# Changes to a nanobody against a T9SS type A sorting domain-containing protein

The target was a T9SS type A sorting domain-containing protein from Flavobacteriaceae, possibly one domain of it.

Target sequence: MKKSYFLTLFFTLVLFATSQVVEAQNFTRDTPIQENIEGLTIYPNPVSSSRTFIYITSKRNLTKRIEVFNVLGKQIHATKLVGKELSITNLSTGVYILKITEGDVSETRKLVIK

The site combined a loop bearing Val71, Leu72 and Gly73 with strands presenting hydrophobic Phe69, Val95, Ile97 and Val112, along with polar or charged Lys99, Ser106, Glu107, Thr108 and Lys110.

Starting nanobody: QVQLVESGGGMVQPGGSLRLSCAASGFTVNFLFWSWVRRAPGKGPEWVSTIDGGDGDTYYADSVKGRFTISRDNAKNTLYLQMNSLKPEDTALYYCARLTVDPKTLGLTDHWGQGTQVTVSS

Residues are numbered sequentially along each chain, not by an antibody scheme. All structures and binding outcomes here were computed, and none was measured experimentally.

In the starting model, binder Phe33 in CDR1 lay against target Val71, Val95, Ile97 and Lys110. The binder's CDR2 residues Asp52, Asp55 and Asp57 formed salt bridges to that lysine, while its framework Val37 and Trp112 and CDR3 Leu99 met target Leu72. Each candidate was built on, and compared with, the best design so far, called the baseline.

1. G107F with L108I was predicted to leave binding about the same, so the baseline stood. Binder position 107 made no steady contact as glycine or phenylalanine, and Ile108 rested on target Phe69 as leucine had. The pose shifted, bringing binder Leu99 against target Val71 without a net benefit.

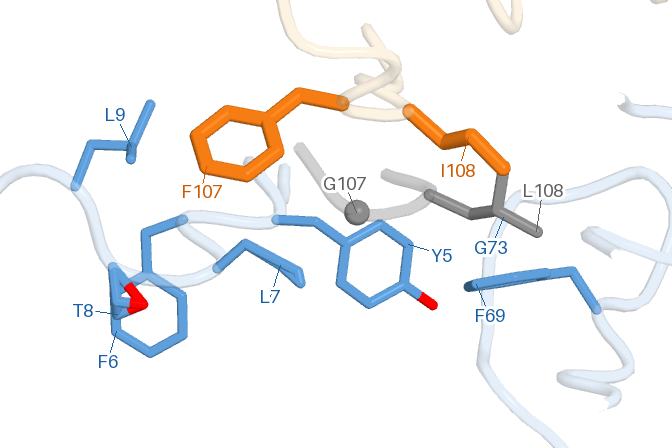
L108I and G107F with target residues including Phe69 and Gly73, with old side chains in gray, new ones in orange and target residues in blue. The close-ups each come from a single predicted structure, whose polar contacts are dashed; the text counts only contacts that most of the models share.

2. K104R was predicted to strengthen binding and became the baseline. Binder Lys104 in CDR3 had only grazed target Arg29, and the arginine, also positively charged, found no steady partner. The pose moved, but the contacts did not explain the gain.

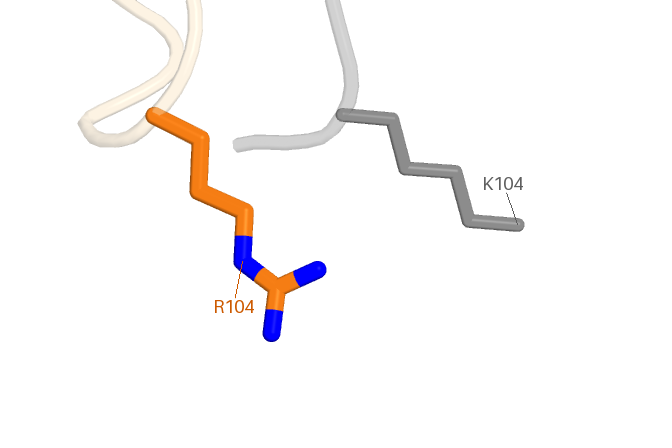
K104R, with the old binder laid onto the new pose and no target residue near enough to draw.

3. Together, L32V, S35F and L108F were computed to be highly unfavorable. Binder Val32 kept target Ile97 and added Lys110, Phe35 pressed on target Val71, and position 108 left target Phe69 for Ile97 and Thr108. Despite some new packing elsewhere, binder Asp57 and Tyr59 lost their salt bridge and hydrogen bond to target Lys110. The added rings may have levered CDR2 out of place, though no change was tested separately.

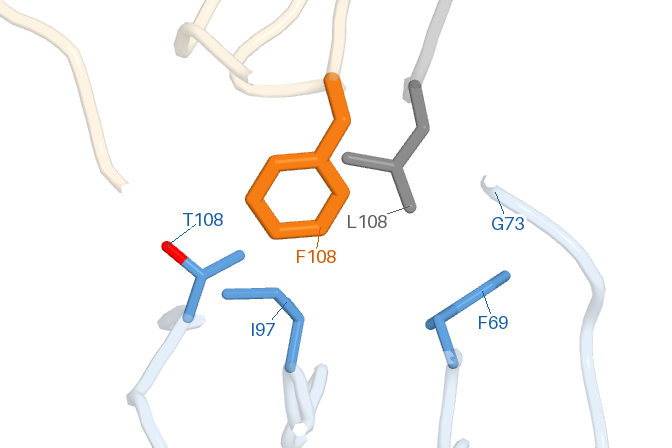
L108F with target Phe69, Gly73, Ile97 and Thr108.

4. F31R was expected to reduce affinity and was not kept. Neither phenylalanine nor arginine at this CDR1 position touched the target steadily. The pose shifted, but no direct contact accounted for the loss.

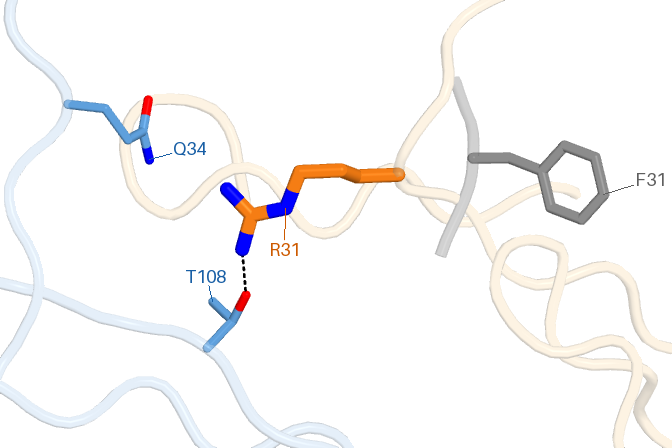
F31R with target Gln34 and Thr108, the old binder laid onto the new pose.

5. T50Y was predicted to impair binding severely. Binder Thr50 in CDR2 had sat against target Val71, whereas the tyrosine variant could not be placed on the target reliably. A plausible reading is that the space beside this valine suited a short side chain and could not take an aromatic ring.

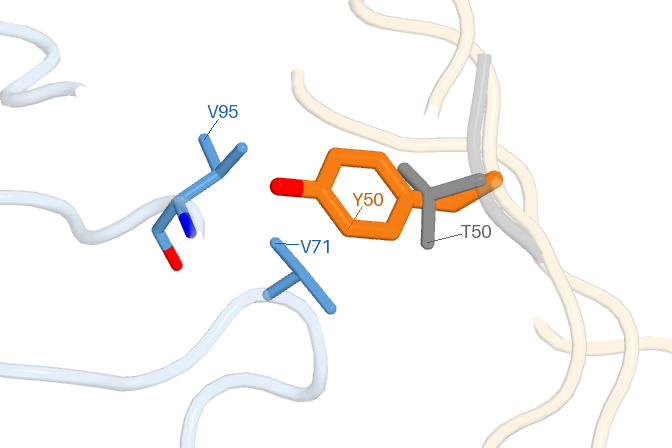
T50Y with target Val71 and Val95, the variant laid onto the earlier design's pose.

6. D110A was computed to be roughly neutral, leaving the baseline in place. Binder position 110 in CDR3 only brushed target Leu72, as either aspartate or alanine. Although the pose moved, the negative charge seemed to matter little there.

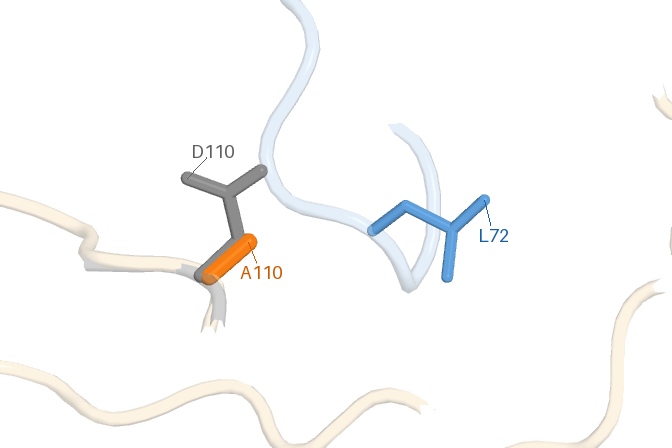
D110A with target Leu72, the old binder laid onto the new pose.

7. Pairing V101I with D110A was expected to enhance affinity, and both changes entered the baseline. Binder Val101 had lacked a steady contact, but isoleucine, one carbon larger, reached target Thr108. In the shifted pose, binder Leu108 also gained target Ile97, while binder Ala110 stayed marginal. Since D110A alone had been neutral, the added packing from V101I was the likelier cause, perhaps in cooperation with the alanine.

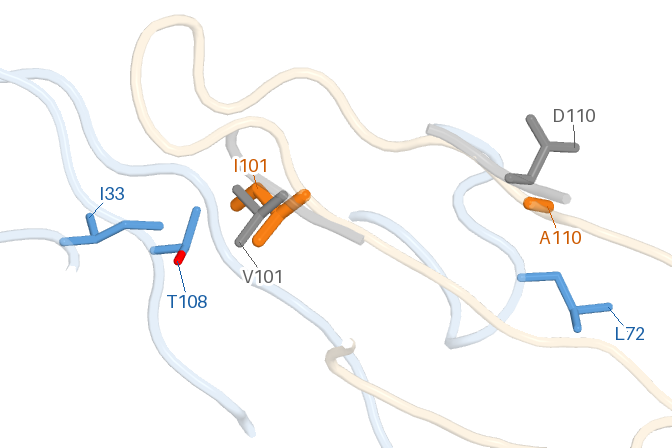
V101I and D110A with target Ile33, Leu72 and Thr108.

8. The combination of F31R, W34M and D102P was predicted to weaken binding greatly. Binder Arg31 met target Asp30, and binder Thr105 gained a backbone hydrogen bond to target Lys99; positions 34 and 102 had no steady contact before or after. However, binder Phe33 lost target Val71 and Val95, and binder Leu99 lost target Leu72. The new peripheral contacts apparently could not replace this central hydrophobic packing.

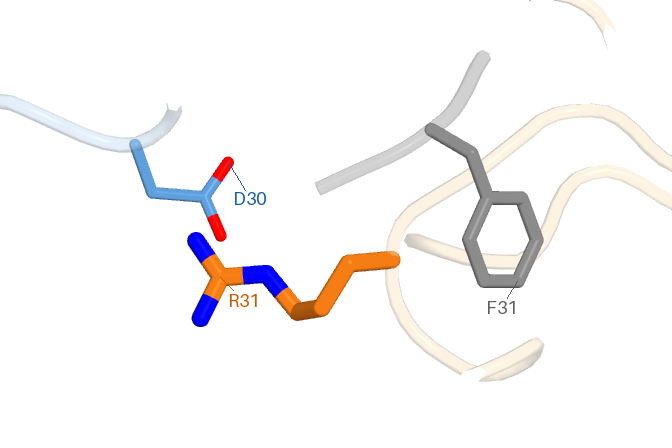
F31R with target Asp30, the old binder laid onto the new pose.

9. Y59V, P103Y and L106Y were expected to reduce affinity sharply. Binder Val59 still met target Val95 and Val112 but, lacking a hydroxyl, gave up the hydrogen bond to Lys110. Both new CDR3 tyrosines lost target Ile33, and Tyr106 also lost target Glu107. Packing around target Val71 and Leu72 thinned as the pose moved, so the damage could not be assigned to one change.

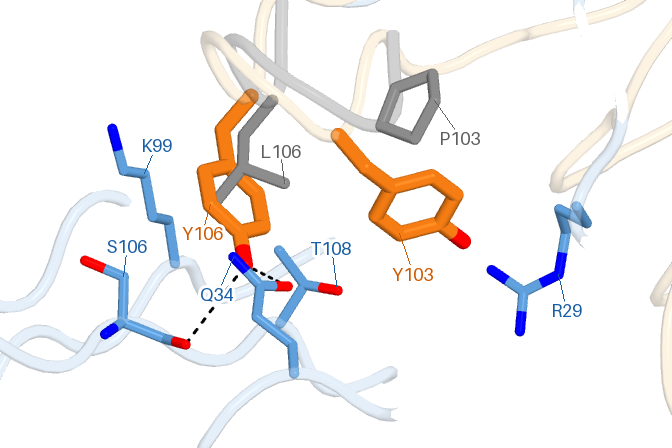
L106Y and P103Y with target Arg29, Gln34, Lys99, Ser106 and Thr108, the old binder laid onto the new pose.

10. W34M with D102P was computed to be strongly unfavorable, even without F31R. Neither position contacted the target steadily in either form, yet the pose shifted and binder Leu106 lost target Glu107. Proline restricts the backbone and may have reshaped CDR3, but this pair did not separate its effect from the methionine's.

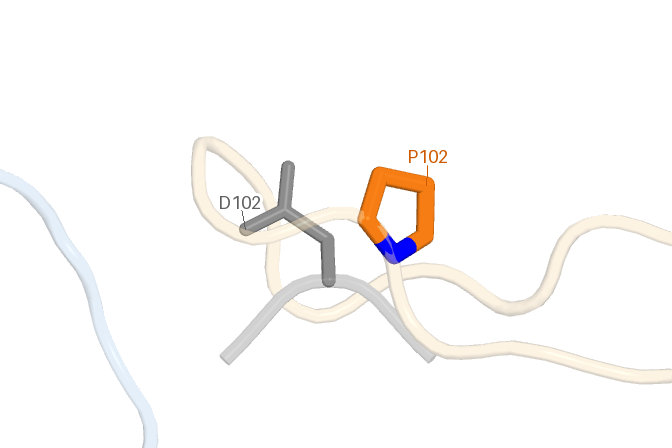
D102P, with the old binder laid onto the new pose and no target residue near enough to draw.

11. V29S, W34M and G107E were together predicted to improve binding, and all were carried forward. None of these binder positions had a steady target contact before or after, so the contacts left the gain unexplained. Methionine at 34 was tolerated here, which cast more suspicion on D102P in candidates 8 and 10.

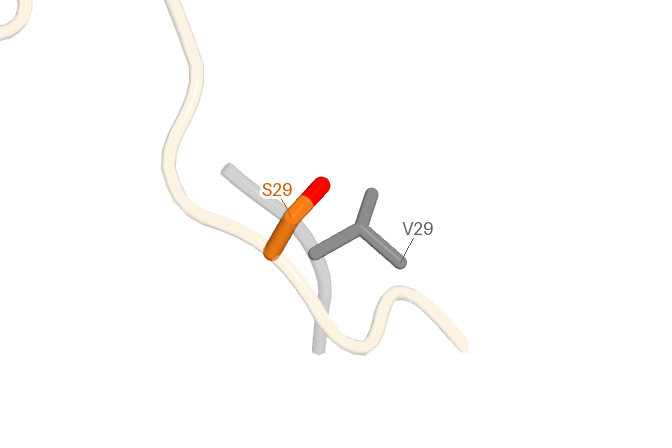
V29S, with no target residue near enough to draw.

12. F33W plus S35F was predicted to weaken binding substantially. Binder Trp33 kept the hydrophobic partners of Phe33 but exchanged target Lys110 for Tyr96, and binder Phe35 leaned on target Leu72, which serine had only skimmed. Binder Val37 lost that leucine, while binder Thr50 and Leu99 lost target Val71. As in candidate 3, extra bulk seemed to displace existing contacts.

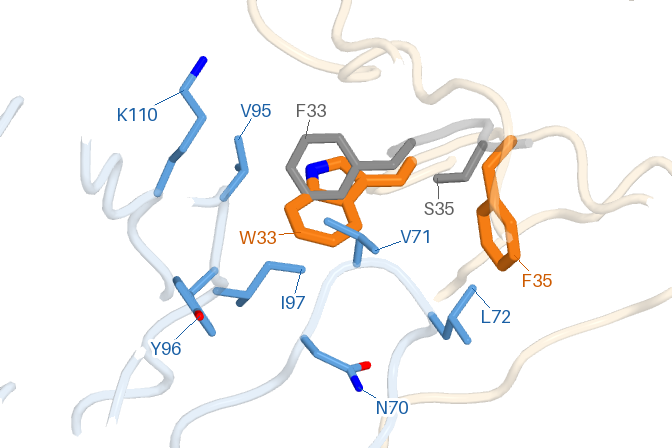
F33W and S35F with target residues including Val71, Leu72, Val95, Tyr96, Ile97 and Lys110.

13. F31R, made on the current baseline, was again computed to be unfavorable. As before, the pose moved although neither side chain held a steady target contact. Binder Phe31 might have supported the shape of CDR1, but the contacts offered no explanation.

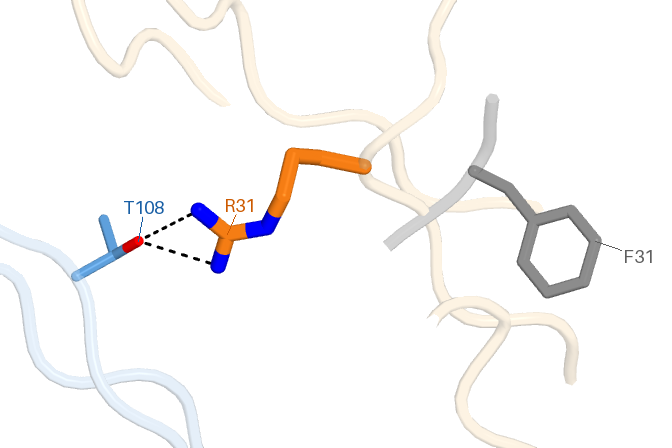
F31R with target Thr108, the old binder laid onto the new pose.

14. Combining D57G, Y59N and L108V was expected to reduce affinity drastically, and no dependable pose emerged. In the baseline, binder Asp57 and Tyr59 had held target Lys110, the tyrosine had also covered target Val95 and Val112, and binder Leu108 had met target Phe69 and Ile97. Shrinking all these side chains probably removed polar and hydrophobic support at once.

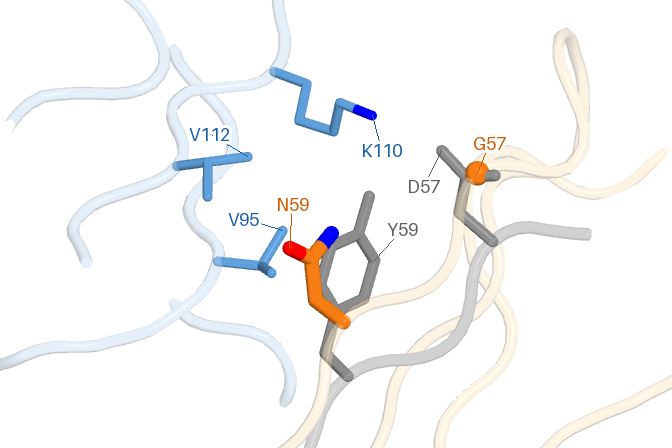
Y59N and D57G with target Val95, Lys110 and Val112.

15. F33Q with L106N was predicted to impair binding. Of the target residues that binder Phe33 had covered, glutamine retained only Ile97. Binder Asn106 merely grazed target Lys99, Ser106, Glu107 and Thr108, where leucine had nestled. Even polar residues offer carbon atoms for packing, and the amides probably matched both surfaces less well than the hydrophobic side chains had.

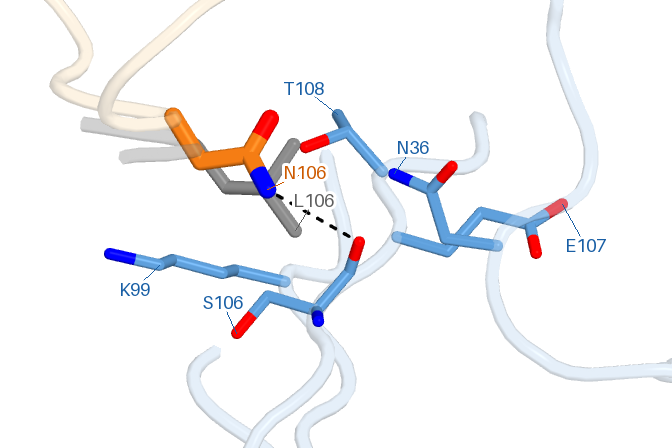
L106N with target Asn36, Lys99, Ser106, Glu107 and Thr108, the old binder laid onto the new pose.

16. D55S and L99I were jointly computed to be very unfavorable. Uncharged binder Ser55 could not keep the salt bridge to target Lys110, and binder Ile99 held target Val71 and Leu72 but lost Gly73. Binder Phe33 and Thr50 also slipped off target Val71. The missing charge, isoleucine's branching nearer the backbone, or both could have been responsible.

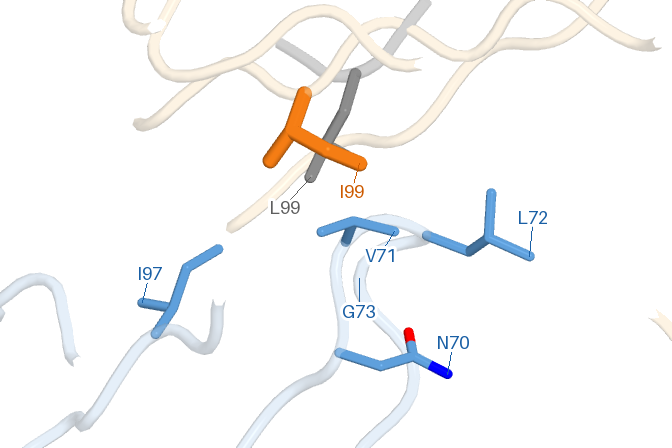
L99I with target Asn70, Val71, Leu72, Gly73 and Ile97.

17. D55Y, A97Y and I101T were predicted to weaken binding greatly. Where alanine had hardly reached the target, binder Tyr97 lay against target Val71 and Leu72 and hydrogen-bonded to the backbone of Leu72 and Gly73. Yet binder Thr50 and Leu99 lost packing on that loop, binder position 55 lost its salt bridge, and binder Thr101 left target Thr108 for Ile33. The new bonds apparently did not offset those losses.

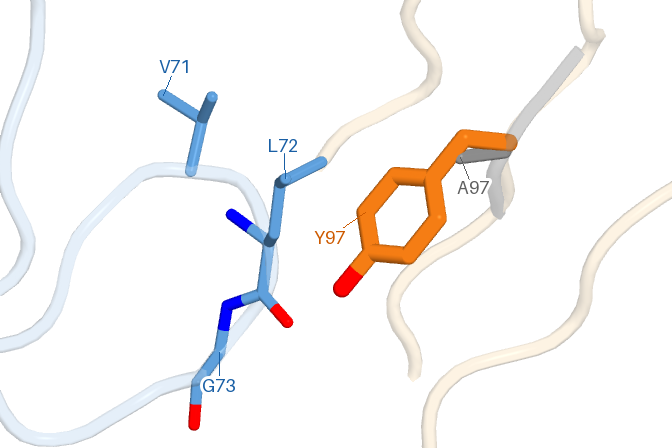
A97Y with target Val71, Leu72 and Gly73, the old binder laid onto the new pose.

The best design overall was candidate 11, which carried V29S, W34M, V101I, K104R, G107E and D110A. It was predicted to bind far more strongly than the starting nanobody, and its interface was modelled with confidence.

Final nanobody: QVQLVESGGGMVQPGGSLRLSCAASGFTSNFLFMSWVRRAPGKGPEWVSTIDGGDGDTYYADSVKGRFTISRDNAKNTLYLQMNSLKPEDTALYYCARLTIDPRTLELTAHWGQGTQVTVSS

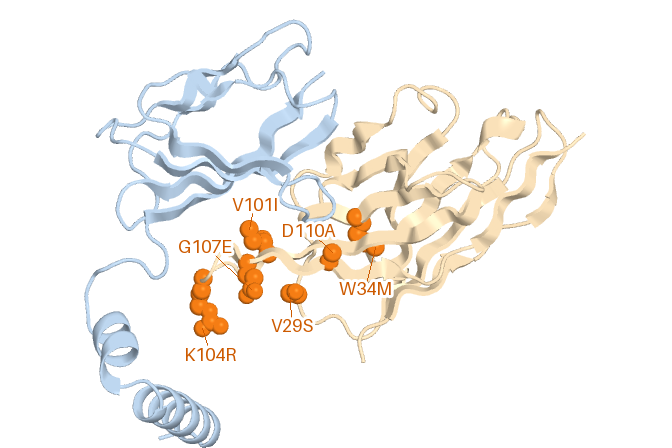
The whole final complex, with the target pale blue, the binder pale orange and side chains that differ from the start as orange spheres.

The predictions favored a close hydrophobic fit around target Val71 and Leu72, supplied by binder Phe33, Val37, Leu99, Trp112 and the compact Thr50. They also favored acidic side chains at binder positions 52, 55 and 57 around target Lys110, with binder Tyr59 hydrogen-bonding to that lysine while covering target Val95 and Val112. Along the strands, aliphatic binder residues suited the surface: Leu32 and Leu108 on target Ile97, Ile101 on target Thr108, and Leu106 across target Lys99 and Ser106 to Thr108.

The predictions argued against tyrosine at binder position 50 and arginine at 31. With less certainty, because the changes came in groups, they disfavored bulky rings at 35 or 97, proline at 102, polar replacements at 33 or 106, and removal of the binder's partners for target Lys110. The favored designs kept the central contacts intact and varied the residues around them.